Redesigning a minibinder for a bacterial SRPBCC family protein

The target is a bacterial SRPBCC family protein, or possibly one domain of it: MSDDGQLGTDTVVRFERVLPGPIERVWAYLTTSAHLAGWLGEGTIEPRAGGAVDIGKGHIRGIVTQWKPPRLLAYTWNVFGPDDVESPFPESYVMIELKPHGDDVLLTLTHRPILAGFEGLTRTGWHTLLDMLGALLRGEEPEPRQVLMERNRLRYGVEKLPG

The starting minibinder: DLARKLKEIFKKKNFNYKILEIIFEYVKEALKEGDDEVLYKFLGKNFTEEEAEILIRGIIEFYNYYYEFFYGSQ

A model of the two together, with the target as the first chain:
């Protein structure tokens, strides 16, 4: 390894989805525990910069970095394994922006940096979760999460690793 | 505790998280080819056999655990 500074690029997962409005309703689905349970998982996001993020009973933990309702939610993303007291991988960042889109809302989600080898998993996961979010906002019952995950895993060519 | 074991190895060896990406690439190649010779040759330069086993098992288990988060089974 050299003492010189290095140039590099980060892998980003990015989605754009057009969702029914109003924008405040979409914001509520991104931020309230009762709504989060329907698409992202059981969890809480404290409603302020510096607030705690806990999704999936401690599976994902982080801190809110931007809280600008109804347009900008950002938080850190740390993945914990069973019984971990610290995350084994570098922190990443989720940013969700909402913009008016006629009577609808344009949602843009980015997640960066994505650890090499985890690109397909992360694409598959967010695709699935955003499909569920969209269905809920349209007043539809989402397809089962496991069905969507399997379909999207195949869409992106992702294999489960042997355990 | 997987995270603790991984961090102990990395702290002891003064390695950064980029090495995990390299290990994961070698692990994926070994699984695809059905041959782990190149993977273990790389790991043997820097790790004991016990440490190598922890690293390989650990990153696979972590990947699968993270997969289960999205799947909704945890």
């Amino acid at each position: 390894m050299s003492d010189d500074g290095q140039l590099g690029t980060d892998t980003v997962v990015r989605f754009e989805r057009v969702l029914p409005g109003p924008i405040e309703r979409v914001w509520a689905y991104l931020t309230t525990s009762a709504h989060l349970a329907g698409w992202l998982g059981e969890g809480t996001i404290e409603p302020r910069a510096g607030g705690a993020v806990d999704i999936g009973k401690g599976h994902i933990r982080g801190i809110v970095t931007q809280w600008k309702p109804p347009r900008l939610l950002a938080y850190t993303w740390n993945v914990f394994g069973p019984d971990d007291v610290e995350s084994p991988f570098p922190e990443s960042y989720v940013m969700i922006e909402l913009k008016p889109h006629g009577d609808d809302v344009l949602l843009t989600l980015t997640h960066r940096p994505i650890l090499a080898g985890f690109e397909g998993l992360t694409r598959t996961g967010w695709h699935t979760l955003l499909d569920m979010l969209g269905a809920l906002l349209r007043g539809e019952e989402p397809e089962p999460r496991q069905v969507l995950m399997e379909r999207n895993r195949l869409r992106y060519g992702v294999e489960k690793l042997p355990g | 505790d997987l995270a603790r074991k991984l961090k102990e190895i990395f702290k002891k060896k003064n390695f950064n998280y980029k090495i995990l990406e390299i290990i994961f690439e070698y692990v994926k190649e070994a699984l695809k080819e059905g041959d782990d010779e190149v993977l273990y040759k790389f790991l043997g330069k820097n790790f004991t056999e016990e440490e190598a086993e922890i690293l390989i098992r650990g990153i696979i288990e972590f990947y699968n655990y993270y997969y289960e988060f999205f799947y909704g089974s945890q």

All structures and outcomes here are computed predictions, and none has been tested by experiment.

1. L2R/Q74S changes both ends of the binder. L2, in helix 1, has no lasting contact with the target, while Q74, in the tail, grazes target H59. Against the starting design, our incumbent, the mutant is predicted to roughly tie on binding. Neither new side chain settles on the target, which suggests these positions contribute little. The incumbent stays.

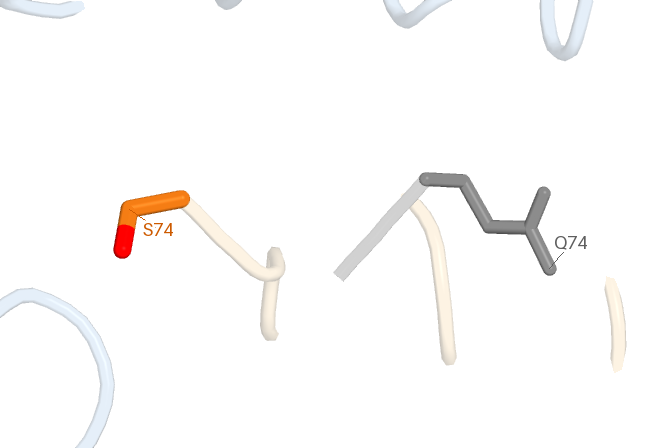
Q74S, with the old binder laid onto the new pose, the old side chain gray and the new one orange; target residues, blue in the close-ups, are too distant to appear here. Throughout, dashed lines are the polar contacts of just the one model drawn; a bond that most other predictions lack is treated as absent in the text.

2. Y67F/Y71P alters the binder's helix 4. Y67 packs against target L121, M149, R153 and K160, and Y71 against Q146 and M149, with a backbone hydrogen bond to Q146. Introduced into the incumbent, the pair produces a large loss in predicted binding. The mutant cannot be placed on the target with confidence. Proline may distort the end of the helix, though the loss of Y67's hydroxyl could also matter.

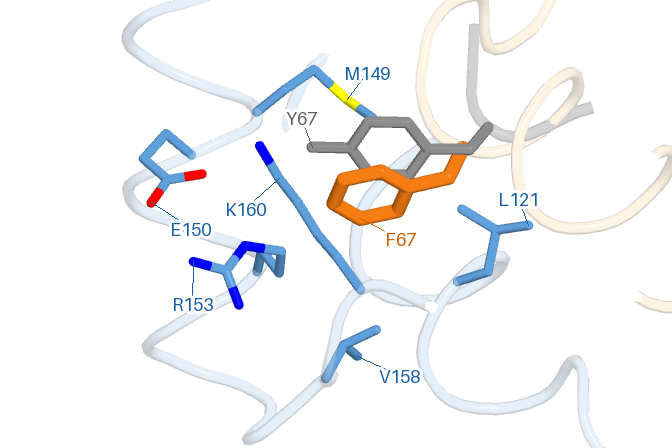
Y67F, with target L121, M149, R153 and K160.

3. In E21K/F62I, binder E21 in helix 2 starts out against target L115 and A116, hydrogen bonding to the backbone of A116. Binder F62, in helix 4, lies on target V79, P88, F89 and F118. These swaps seem to matter little for modelled binding. K21 only brushes A116, while I62 keeps P88 and F89. A smaller hydrophobic side chain apparently covers enough of this patch, but the swaps are not kept.

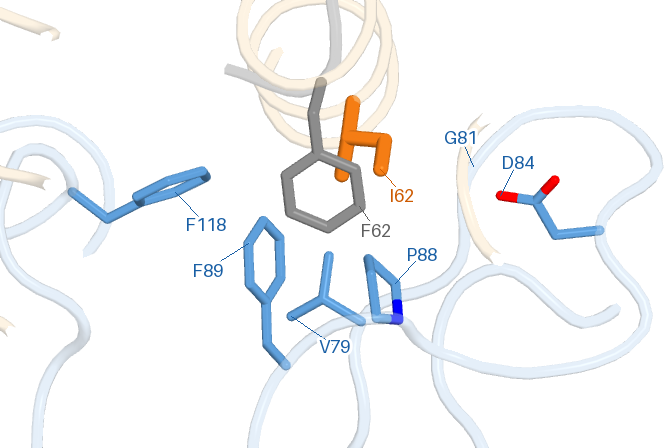
F62I, with target V79, P88, F89 and F118.

4. Next comes A3F/F70N. Binder A3, in helix 1, sits against target D84 and P88. Binder F70, in helix 4, packs against target L121, G125, L129 and M149, and its backbone hydrogen bonds to R145. Against the incumbent, the mutant is predicted to lose heavily on binding. No reliable pose emerges. Asparagine is probably too small and polar for that greasy site, and phenylalanine may crowd position 3.

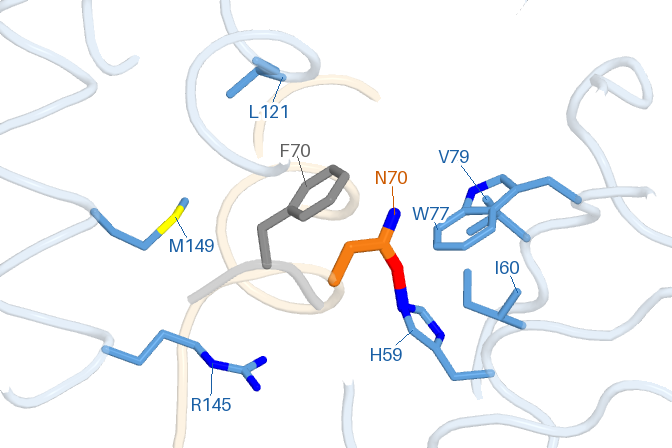
F70N, with target W77, L121, R145 and M149.

5. F62V/Y66M replaces neighboring aromatics on the binder's helix 4. F62 covers target V79, P88, F89 and F118, while Y66 packs against W77, V79, F118 and L121 and hydrogen bonds to W77. The pair produces a loss in predicted binding. V62 gives up V79, and M66 picks up F89 but loses W77 and L121. Since isoleucine was tolerated at 62, suspicion falls on methionine, which lacks tyrosine's ring and hydroxyl, though valine may also be too small.

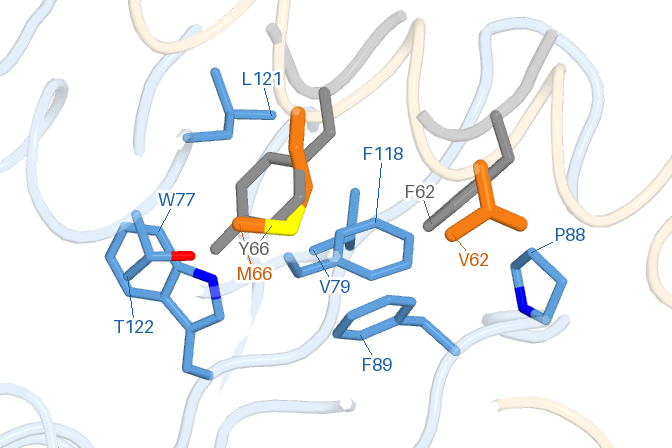
Y66M and F62V, with target W77, V79, P88, F89 and F118.

6. D1H/N64F swaps the binder's first residue, which lies near the like-charged target D84, and N64 in helix 4, which skims target L161, P162 and G163. The combination seems to hurt modelled binding. H1 grazes P82 and D84, and F64 packs on P162, but binder F24 loses target L161 and binder Y67 loses target M149. The added ring may unsettle nearby packing, outweighing any relief of charge repulsion.

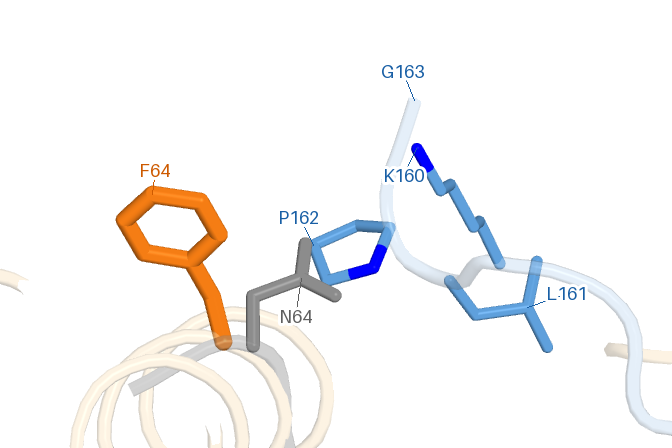
N64F, with target K160, L161, P162 and G163.

7. L20Q/Y63V touches binder helices 2 and 4. L20 rests on target F89, and Y63 on target F118, L121 and L161. Against the incumbent, this mutant is expected to lose on binding. Q20 merely brushes L115 and A116, and V63 retains only F118. Both swaps take away hydrophobic surface, so either could be responsible, and a new salt bridge from binder K32 to target E159 does not appear to compensate.

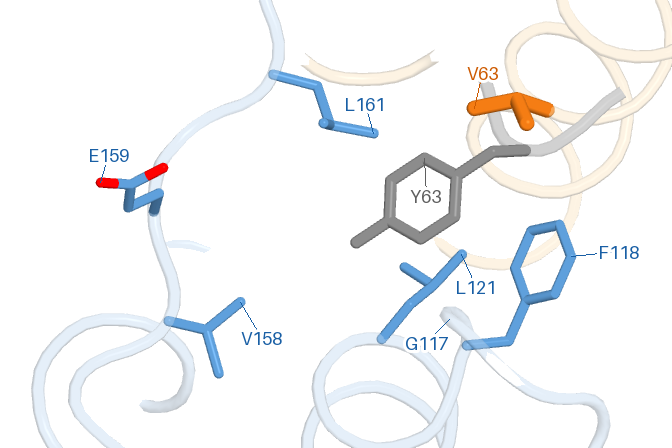
Y63V, with target F118, L121 and L161.

8. D1S/L20R returns to binder D1, near target D84, and binder L20, on target F89. Introduced into the incumbent, it produces a drop in computed binding. S1 grazes D84, R20 finds no stable partner, and binder F24 and L31 lose their contacts with target L161 and P162. As with glutamine, a polar side chain at 20 probably suits F89 poorly, although D1 has never been swapped alone and cannot be cleared.

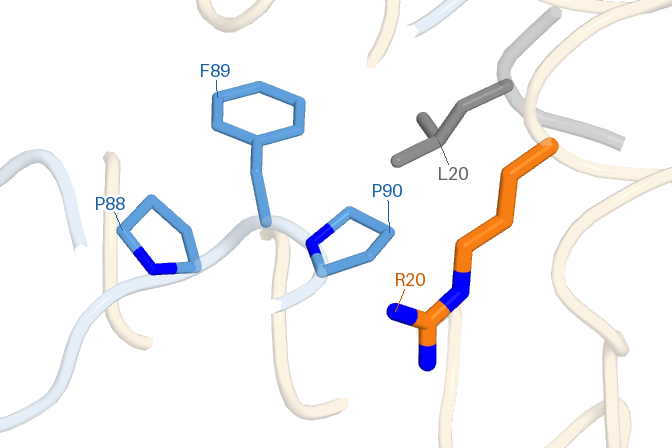
L20R, with target P88, F89 and P90.

9. Y63W/Y71A changes two helix 4 tyrosines of the binder. Y63 lies on target F118, L121 and L161, and Y71 on Q146 and M149, with its backbone bond to Q146. The pair seems to help predicted binding and becomes the incumbent. W63 keeps the old contacts and extends to V158 and K160. A71 still touches M149, and binder S73 now hydrogen bonds to target Q146. The larger ring plausibly fills the space between target F118 and L161 better, consistent with the valine result, but A71 may share the credit.

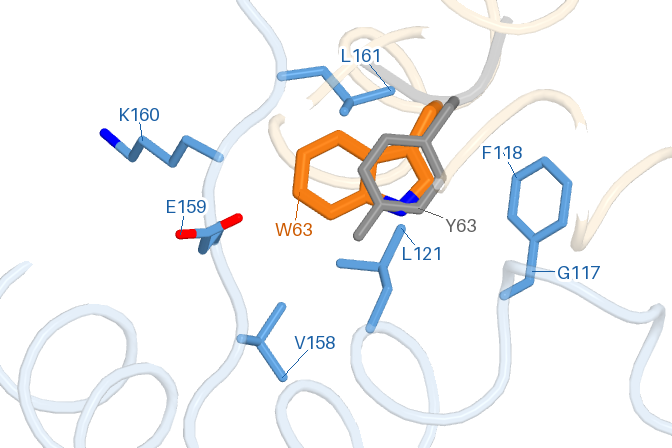
Y63W, with target F118, L121, V158, K160 and L161.

10. F24L/E61H is built on that new incumbent. Binder F24, in helix 2, packs against target G117, F118 and L161, while E61, in helix 4, has no regular target partner. The mutant is predicted to win on binding, and both swaps carry forward. L24 keeps G117 and L161, and H61 just reaches P82. Binder E21 gains target A116 and G117, and binder I60 gains target L161. The helices may sit more snugly, or removing an acid may help near the target's acidic D84 and E86. The contacts do not settle which.

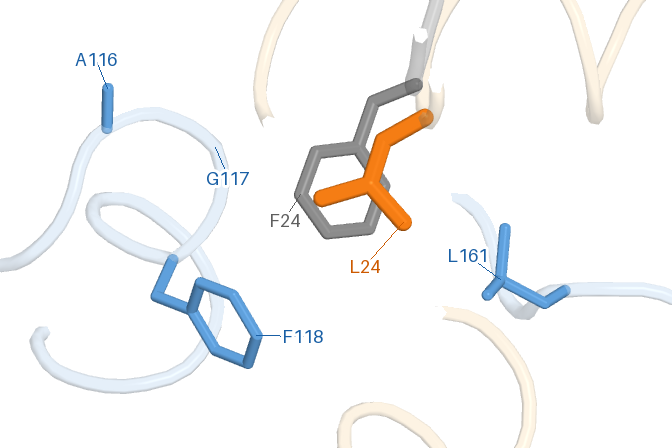
F24L, with target G117, F118 and L161.

11. Y65N/Y67D again works on the binder's helix 4. Y65 lies across target H59, F80, G81 and P82, and Y67 against L121, M149, R153 and K160. In the incumbent, these swaps produce a large fall in modelled binding. The pose shifts, leaving N65 barely in reach of R153 and D67 packing only on M149. Short polar side chains probably cannot replace the broad surfaces of these rings.

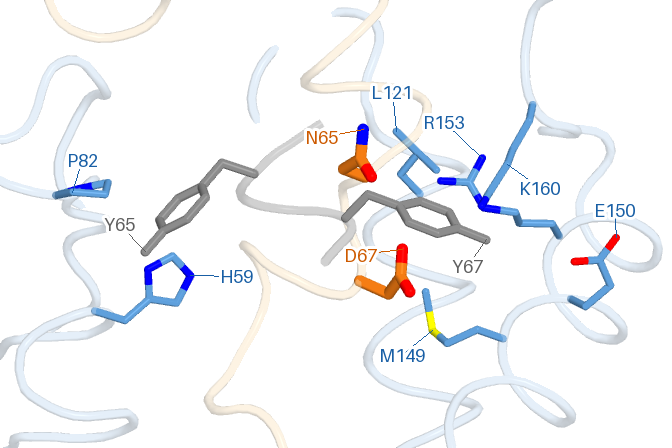
Y67D and Y65N, with target H59, P82, L121, M149 and R153.

12. A3L/Y67D pairs the same swap of binder Y67, which spans target L121, M149, R153 and K160, with one at binder A3, beside target D84 and P88. This seems to hurt predicted binding badly. D67 touches L121 and forms a salt bridge with R153, while L3 only skims G81 and D84. Both mutants carrying D67 fare poorly, suggesting that a charge pair is no substitute for aromatic packing here. Both with a larger residue at 3 also fare poorly, so the blame may be shared.

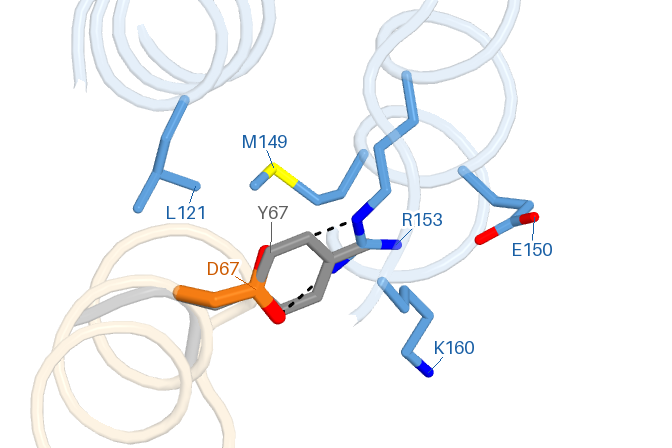
Y67D, with target L121, M149, R153 and K160.

13. R4Q/Q74M changes binder R4 in helix 1, which grazes target E86, and binder Q74 in the tail, which grazes target H59. Against the incumbent, the prediction is a near tie on binding. Q4 remains marginal, and M74 packs on H59. A contact from a presumably flexible tail may be worth little, and neither swap is kept.

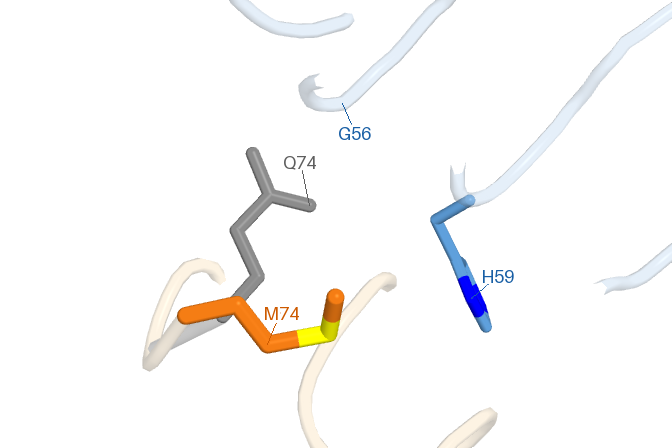
Q74M, with target G56 and H59.

14. R4I/L24Y revisits binder R4, at the fringe of target E86, and binder L24, on target G117 and L161. It produces essentially no net change in computed binding. I4 stays peripheral. Y24 keeps leucine's contacts and adds a hydrogen bond to the backbone of target E159, but binder I59 and I60 lose target F89 and L161, respectively. Those changes may cancel, and small size alone looks an unlikely explanation for the gain with F24L/E61H. The incumbent keeps leucine.

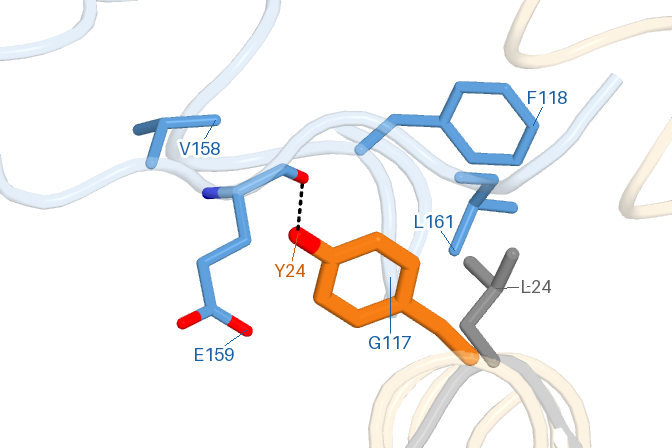
L24Y, with target G117, E159 and L161.

15. L31M/Q74R swaps binder L31, which rests on target P162 from helix 2, and binder Q74, loosely beside target H59. The pair seems not to matter much for predicted binding. M31 packs on P162 as leucine did, probably because the two are similarly hydrophobic, and R74 makes no lasting contact. The incumbent is unchanged.

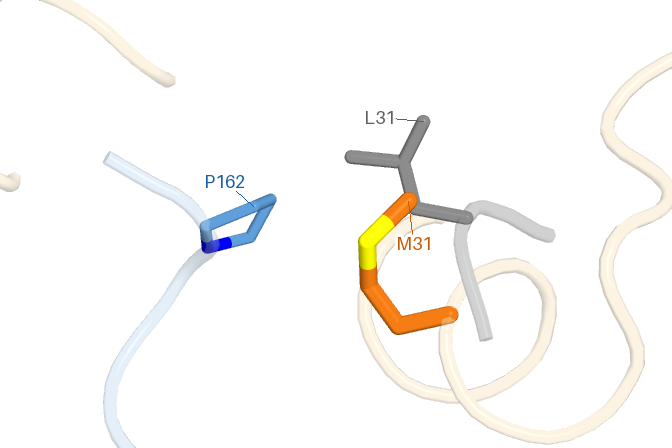
L31M, with target P162.

16. L31V/Y66I takes binder L31, on target P162, together with binder Y66, which hydrogen bonds to target W77 and packs against W77, V79, F118 and L121. Against the incumbent, it is predicted to lose by a wide margin on binding. V31 still reaches P162. I66 keeps V79, F118 and L121 and adds F89, but loses W77 entirely. Methionine lost W77 too, so hydrophobic bulk alone seems insufficient at 66, though neither swap was tested by itself.

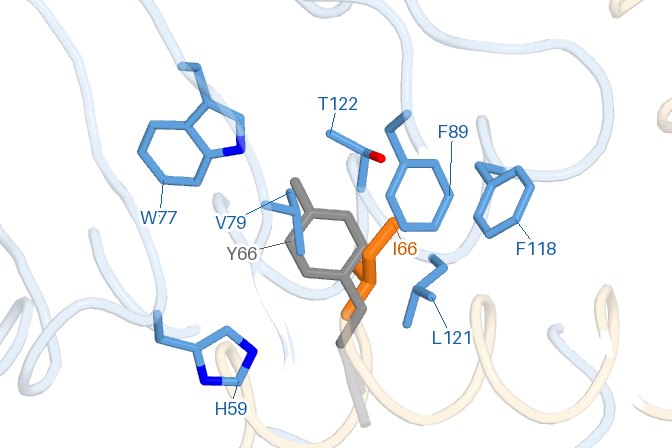
Y66I, with target W77, V79, F89, F118 and L121.

17. In E21L/F69H, binder E21 starts against target A116 and G117, near the like-charged E119. Binder F69, in helix 4, nestles among target I55, H59, I60 and W77, with a backbone hydrogen bond to R145. The swaps produce a large loss in expected binding, and the mutant has no dependable pose. Since lysine was tolerated at 21, the likelier cause is polar histidine in the largely hydrophobic pocket around position 69.

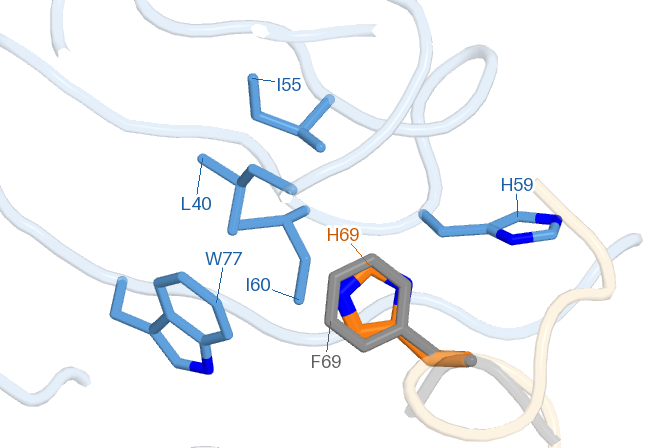
F69H, with target L40, I55, H59, I60 and W77.

The best design is mutant 10, carrying F24L/E61H/Y63W/Y71A. It has a confidently modelled interface and is predicted to bind far better than the start: DLARKLKEIFKKKNFNYKILEIILEYVKEALKEGDDEVLYKFLGKNFTEEEAEILIRGIIHFWNYYYEFFAGSQ

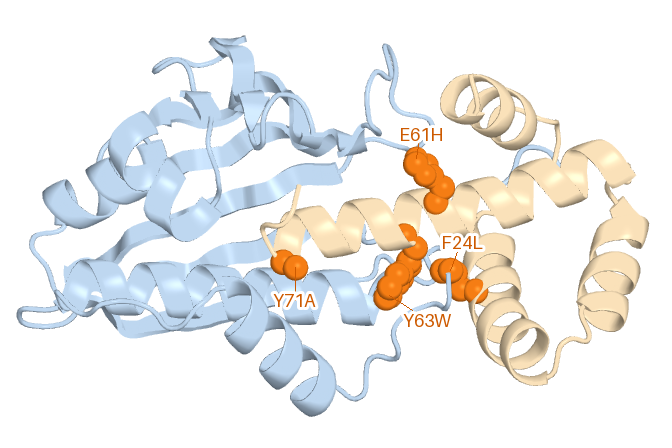
The final complex, with the target pale blue, the binder pale orange and side chains that differ from the start as orange spheres.

Because the swaps came in pairs, the lessons for single positions are inferences. The predictions favor an aromatic face on the binder's helix 4. That means tryptophan at 63 between target F118 and L161, tyrosine at 65 over target H59 and P82, tyrosine at 66 against target W77, and tyrosine at 67 across target L121, M149 and R153. Phenylalanines at 69 and 70 fill the hydrophobic sites around target I55 and L129, respectively.

Around this core, the predictions favor a hydrophobic residue at binder position 20, near target F89 and L115, and alanine at 3, beside target P88. There is latitude at 62 (phenylalanine or isoleucine), 24 (leucine or tyrosine) and 31 (leucine or methionine). Alanine suffices at 71, histidine suits 61, and positions 2, 4 and 74 seem to matter little. The predictions argue against polar swaps at 20, 65, 67, 69 and 70, aliphatic side chains at 66, valine at 63, extra bulk at 3 or 64, and proline at 71.